The most distinctive residue of this site was a tryptophan on a helix, a broad aromatic surface set among smaller, mostly greasy neighbours. It belonged to a DUF3000 domain-containing protein from Micrococcales, the target throughout, which offered a binder this helix and an adjacent β-strand.

The target's sequence was: MLLYDPMEPEPWGGRFRIVCFAQAPLETDIGLDPFLADVAWSWLVDALDARGANYVAASGTATKILSTGFGELARQGDGAQIELRASWTPLDAGIAAHVEGWSELLCMLAGLPPRSEGVTALPRRRSDRG

The starting binder, a 67-residue minibinder, was: QYYYKLKEAVEIKRSDGGDSITIKYKVYEYRDDDGDERLVVVLEKVTVRKKGKEYNLNVKMIIYYYN

Structure prediction before any mutation:
Amino acid sequence: MLLYDPMEPEPWGGRFRIVCFAQAPLETDIGLDPFLADVAWSWLVDALDARGANYVAASGTATKILSTGFGELARQGDGAQIELRASWTPLDAGIAAHVEGWSELLCMLAGLPPRSEGVTALPRRRSDRG
Amino acid sequence: QYYYKLKEAVEIKRSDGGDSITIKYKVYEYRDDDGDERLVVVLEKVTVRKKGKEYNLNVKMIIYYYN
Repeated sequence: MLLYDPMEPEPWGGRFRIVCFAQAPLETDIGLDPFLADVAWSWLVDALDARGANYVAASGTATKILSTGFGELARQGDGAQIELRASWTPLDAGIAAHVEGWSELLCMLAGLPPRSEGVTALPRRRSDRG
Repeated sequence: QYYYKLKEAVEIKRSDGGDSITIKYKVYEYRDDDGDERLVVVLEKVTVRKKGKEYNLNVKMIIYYYN
């Protein structure tokens, strides 16, 4: 298992793989959107690209899970969720962009997109006013 | 021998009105079977507050080194 190898002088991480998984509950009628899986994948790719993450071989699945409860379970609030499994190969040691990109996807899955744009405005890490 | 050593803990938060998301991840140092020192980045839990409710997302992020 693991990760970025700081002891190897390989070209910037060599043969690293980032593997991500998220499950998020879906609001009301969002779970009925037939394009939700494609949209979620696009959010991830766009978030990574917007932050200049260098990577290849992105792959994964986006799974929409619809659950119907009966009897007592009808009120558990487990009606819809999305599961995103994603992996990609970073091409350099710039891990921050990848974590920030994944974090932006998580924000979007939680229904907190960048309302004013500037989704990379998790300002603590990229706060150079350039 | 191997052990995990916490190297860094990071919190990222985004808020909008009364809603928020908090993302916590940790970076661990670990020595593998070949004796190589490696870093493990793990997103532990993501907490969402929305419409007066709080819940956690089930999330993971792991960075592998192949060899």

The tryptophan is the target's W102. Around it on the helix lay V99, S103, L106, C107 and A110, with E104 as a nearby acid, while the neighbouring strand ran from F16 to A24. In the starting design, the binder's L43 and M61 packed against W102. Its fifth strand paired backbone to backbone with the target strand, through N58, K60, I62 and Y64, and its R14 formed a salt bridge with E104. Structures and outcomes alike were computed, not measured: each mutant was modelled with the target and judged by a model's view of the interface. Each was compared with the best design so far, called the baseline, which was replaced only when a mutant ranked better.

The first mutant carried three substitutions, K50E, L57H and V59L, and ranked far worse than the baseline. In the baseline, K50 on strand 3 formed a salt bridge with the target's E27 and a hydrogen bond to the backbone of A110, L57 packed on A24, and V59 on strand 5 packed on A22 and L106. The mutant gave no reliable placement, so its new contacts could not be read. One plausible contributor was K50E, which would set an acid near the acidic E27, but the three changes were not separated. The baseline stood.

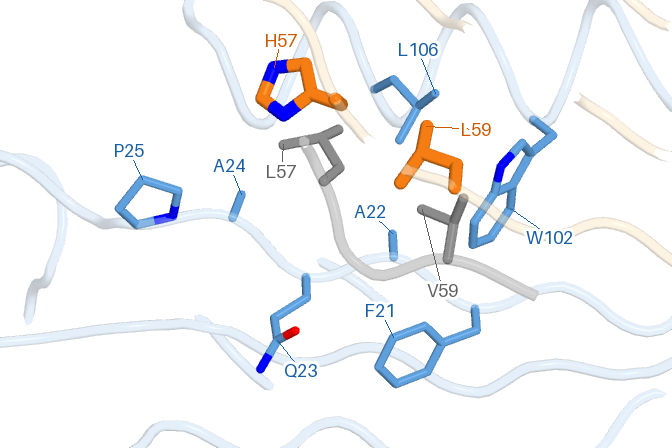
Close-up of V59L and L57H near the target's A22, A24, W102 and L106, with the old side chains in gray, the new ones in orange and the target's residues in blue. In every panel, a dashed line is a polar contact in that particular model; the text follows the consensus of the predictions, so the two can differ.

Y65W, near the end of strand 5, ranked level with the baseline. Y65 had packed on the target's D5 and F16; W65 kept F16 and exchanged D5 for I95, while the neighbouring Y64 lost its packing on R17. One aromatic ring had replaced another, which probably explains why little changed. The baseline was retained.

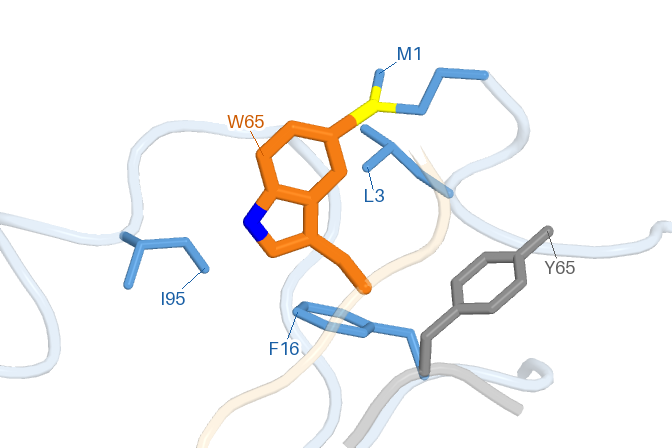
Close-up of Y65W beside the target's F16 and I95, with the old binder laid onto the new pose.

I21T, on strand 2, made no appreciable difference to the predicted ranking. I21 had packed on the target's L106, C107 and L112, whereas T21 touched C107 and A110. Elsewhere, Y25 gained a hydrogen bond to S103, while R14 and K50 lost their hydrogen bonds to the backbones of L112 and A110. Gains and losses were mixed, and the contacts did not show why they should balance. The starting design remained the baseline.

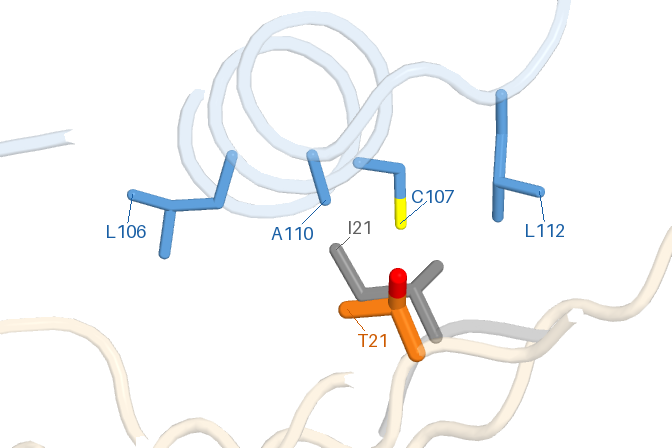
Close-up of I21T near the target's L106, C107, A110 and L112.

I23T, two residues further along the same strand, is expected to hurt binding. I23 had packed on the target's S103 and L106; T23 held no lasting contact with the target. The binder's R14 also lost its hydrogen bond to the backbone of L112. The shorter, more polar threonine was probably a poorer partner for the greasy L106. The baseline was unchanged.

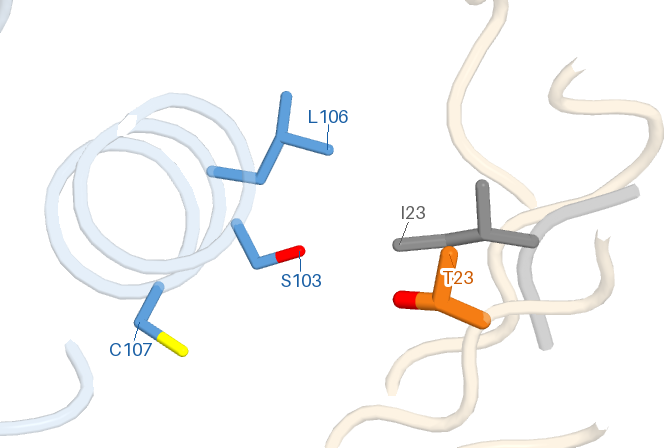
Close-up of I23T near the target's S103, L106 and C107.

R14M, on strand 1, ranked worse. R14 had formed the salt bridge with the target's E104, packed on C107 and L112, and made a hydrogen bond to the backbone of L112, although it also sat near the like-charged R51. M14 kept only C107 and added R115. Methionine carries no charge with which to answer E104, and this is the likeliest reason for the drop. The arginine stayed.

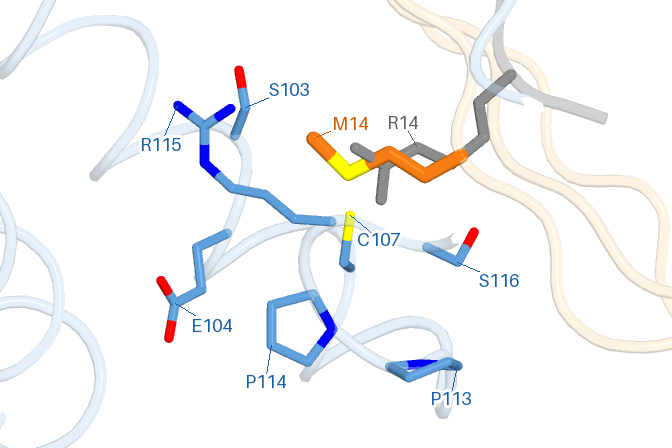
Close-up of R14M near the target's E104, C107, P113 and R115.

I21Y returned to strand 2 and is predicted to weaken binding. Y21 packed on the target's S103 and C107, giving up the contacts that I21 had made with L106 and L112. R14 lost its packing on C107 and its hydrogen bond to the backbone of L112. That hydrogen bond had also gone in I21T without a visible penalty, so the bulk of the tyrosine seems the better explanation. The baseline was kept.

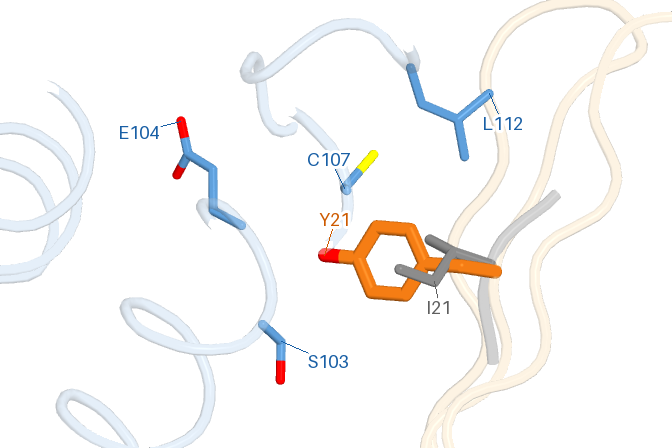
Close-up of I21Y near the target's S103, E104, C107 and L112, with the old binder laid onto the new pose.

The next mutant combined N58F, I63R and Y65F, all on strand 5, and ranked far worse. In the baseline, N58 bonded to the target's Q23 through both backbone and side chain, I63 packed on I18 and I95, and Y65 packed on D5 and F16. The model could not place the mutant dependably. I63R would bring a positive charge to two greasy residues, a likely difficulty, though no single change could be blamed. None was carried forward.

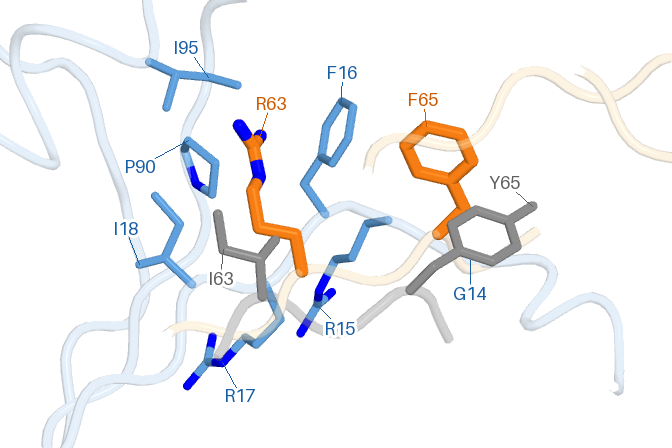
Close-up of Y65F and I63R near the target's R15, F16, I18 and I95.

S20P, L57M and I63L were then made together, and the mutant ranked far worse. S20 on strand 2 had only brushed the target's L112, while L57 packed on A24 and I63 on I18 and I95. Again, no trustworthy pose emerged. Proline lacks the backbone NH that strands use for pairing, so S20P may have disturbed the binder's own fold, but the trio left this unproven. The starting design was still the baseline.

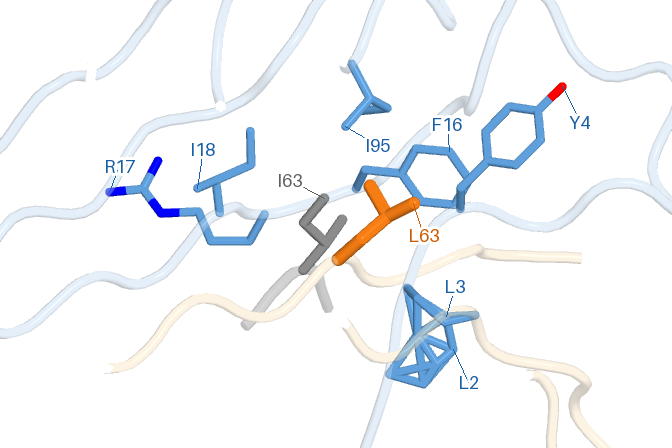
Close-up of I63L near the target's F16, I18 and I95, with the variant laid onto the earlier design's pose.

L39F, on strand 3, ranked better than the baseline. Neither L39 nor F39 held a steady contact with the target, so any benefit was indirect. The binder's Y65 gained packing on I95, but M61 lost I18, I63 lost I95, and I62 lost its backbone hydrogen bond with V19. These contacts did not explain the improvement. L39F was carried forward, and the design bearing it became the new baseline.

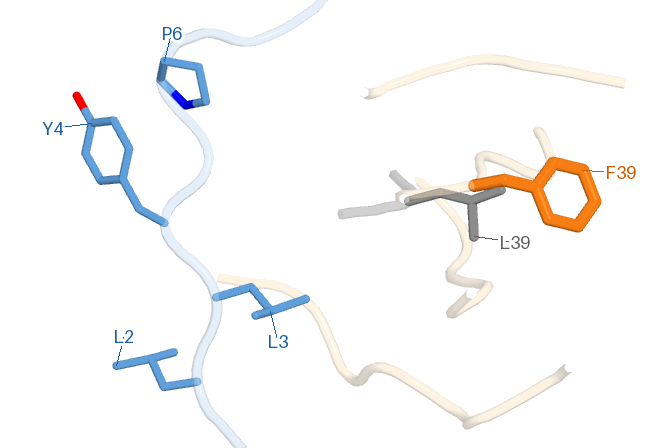
Close-up of L39F with the target's L2, L3, Y4 and P6.

V59T, K60T and Y65F were added together to the new baseline, and the mutant ranked far worse. T59 kept the target's A22, added L106, and made hydrogen bonds to W102 and the backbone of F21. T60 preserved the backbone pairing with F21, and F65 kept I95 and gained F16. Against this, R14 lost its packing on L112 and P113 and its hydrogen bond to the backbone of L112. That loosening around R14 may have contributed, but the listed contacts did not account for so large a fall. The L39F design remained the baseline.

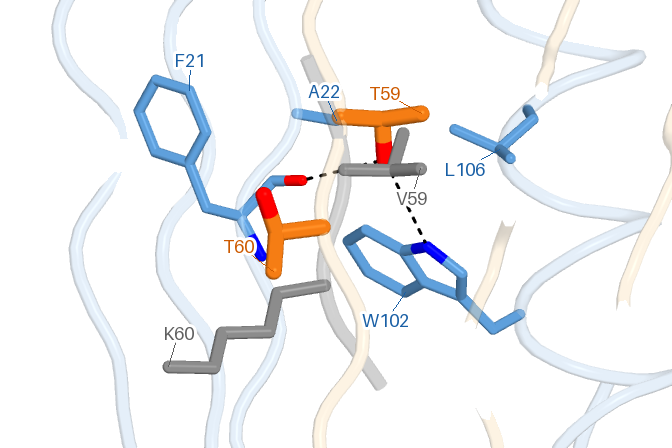
Close-up of V59T and K60T near the target's F21, A22, W102 and L106.

L57I, Y65F and Y66N formed the next combination, which is expected to hurt binding badly. I57 still packed on the target's A24, and F65 exchanged I95 for F16. Y66 had packed on F16; N66 turned instead to R15, packing there and pairing through its backbone. Asparagine has no ring to offer F16, a possible cause, though the effects of the three changes could not be separated. The baseline held.

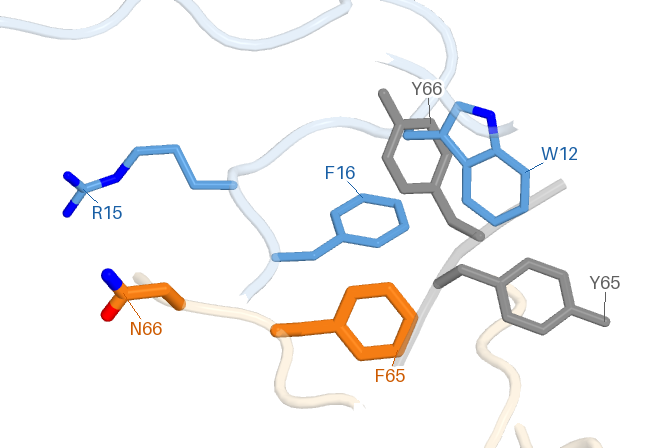
Close-up of Y66N and Y65F near the target's W12, R15 and F16, with the old binder laid onto the new pose.

Y25F, K60W and M61Y, made together, ranked worse than the baseline. F25 still packed on the target's V99, W60 kept its backbone pairing with F21 and added packing there, and Y61 retained C20, V99 and W102. Elsewhere, I63 lost I18 and Y65 lost I95, while F39 gained I95. With so much preserved, the contacts gave no clear reason for the decline. None of the three was adopted.

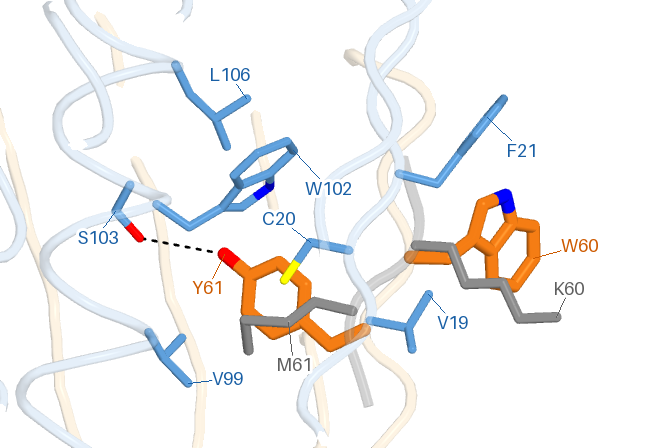
Close-up of M61Y and K60W near the target's C20, F21, V99 and W102.

The mutant with R14I, L43M and V48I ranked far worse. I14 only grazed the target's C107 and R115, where R14 had held E104, C107, L112, P113 and P114. By contrast, M43 packed on W102 more firmly than L43 had, and I48 kept A110. Loss of the charge opposite E104 was again the likeliest reason, in keeping with R14M, although the other two changes were not tested alone. The baseline stayed in place.

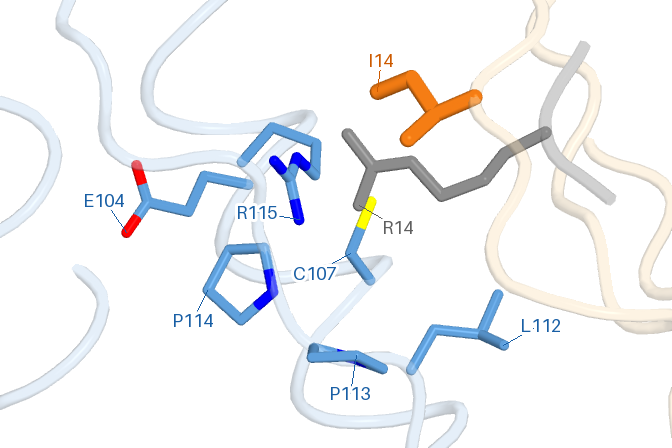
Close-up of R14I near the target's E104, C107, L112 and P113.

V59T, now made alone, is predicted to weaken binding. T59 kept the target's A22, gained L106 and made a hydrogen bond to the backbone of F21; I62 and Y64 also gained backbone bonds to V19 and R17. R14 lost P113. Those gains did not translate into a better ranking, perhaps because a polar hydroxyl suits the greasy surroundings of A22 and L106 less well than valine does. V59 was kept.

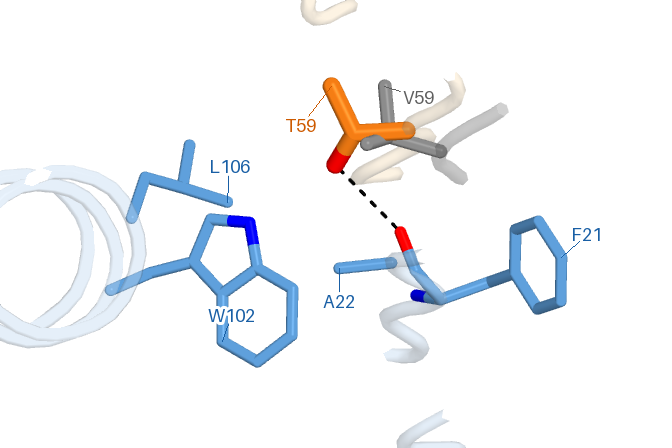
Close-up of V59T near the target's F21, A22, W102 and L106.

Y65F alone also ranked worse. Y65 had packed on the target's I95, whereas F65 made only glancing contact with P11 and F16. V59 gained L106, and I63 regained I95, but R14 lost P113. The looser hold of the new ring may have outweighed those gains. The baseline kept its tyrosine.

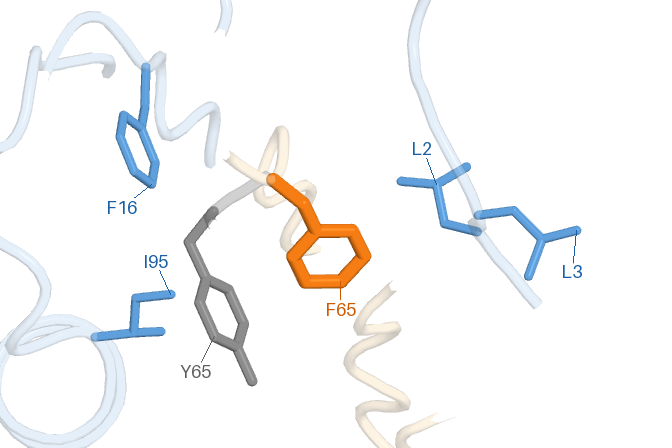
Close-up of Y65F near the target's F16 and I95.

I23P, N58F and I63M were combined next, and the mutant ranked far worse. I23 had packed on the target's S103 and L106, N58 had bonded to Q23 through backbone and side chain, and I63 had packed on I18. No dependable pose was found. Phenylalanine cannot replace the side-chain hydrogen bond of N58, which may have mattered, but the combination assigned no blame. The L39F design was still the baseline.

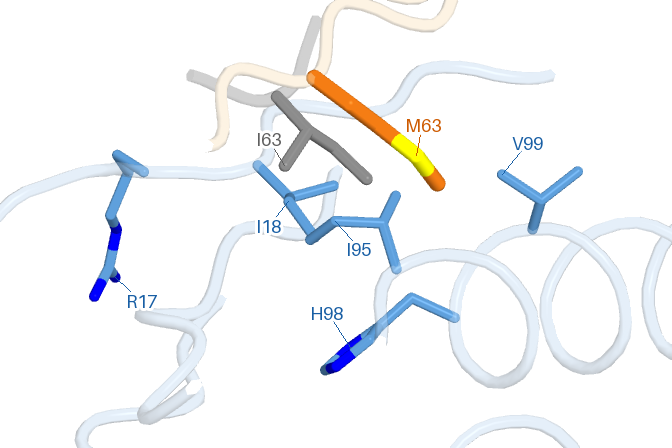
Close-up of I63M near the target's I18, I95, H98 and V99.

V27I, L43F and Y65F were made together, and the mutant ranked far better than the baseline. V27 had held no steady contact; I27 packed on the target's A96 and V99. L43 had only brushed W102 and L106, whereas F43 packed on V99 and W102. F65 exchanged I95 for F16, while F39 gained A93 and I95. I21 lost L106 and V59 lost A22. The larger greasy side chains probably covered the helix around W102 more fully, but credit could not be divided among the three, and Y65F had hurt when made alone. All three were carried forward.

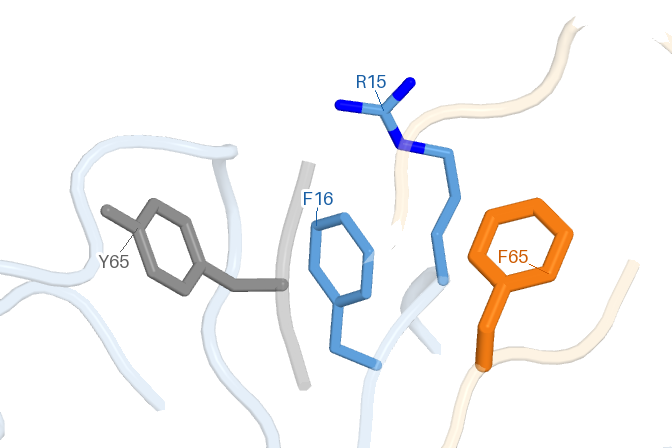
Close-up of Y65F near the target's R15 and F16, with the old binder laid onto the new pose.

This mutant was the overall best, differing from the starting design by V27I, L39F, L43F and Y65F, and it ranked far better than that design. Its sequence was: QYYYKLKEAVEIKRSDGGDSITIKYKIYEYRDDDGDERFVVVFEKVTVRKKGKEYNLNVKMIIYFYN

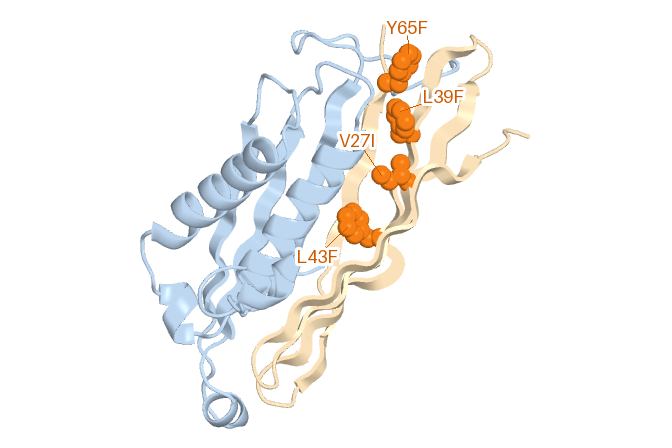
The whole complex, with the target in pale blue, the binder in pale orange and the side chains that differ from the start shown as orange spheres.

Taken together, the predictions favoured a binder that covered the target's helix with greasy and aromatic side chains while pairing its fifth strand with the target strand. Around V99 and W102, they favoured isoleucine at 27 and phenylalanine at 43, though only as part of a combination, alongside M61. Phenylalanine at 39 helped when made alone, and it reached A93 and I95 only in the best design. Position 23 called for a greasy side chain against L106, and 59 for valine rather than threonine. Position 21 tolerated isoleucine or threonine but not the bulk of tyrosine.

One charged contact stood out: arginine at 14, facing E104, was favoured over methionine, and the combination containing isoleucine there also failed. Position 65 wanted an aromatic ring, but the choice depended on context: tryptophan was neutral in the starting design, while phenylalanine hurt alone and yet belonged to the best combination. Asparagine at 58 and tyrosine at 66 were best left alone, as was a greasy residue at 63, although their replacements were tested only in groups. The same caution applies to avoiding an acid at 50, near E27, and proline within strand 2. Finally, added contacts were not a sufficient guide, since V59T gained several and still ranked worse.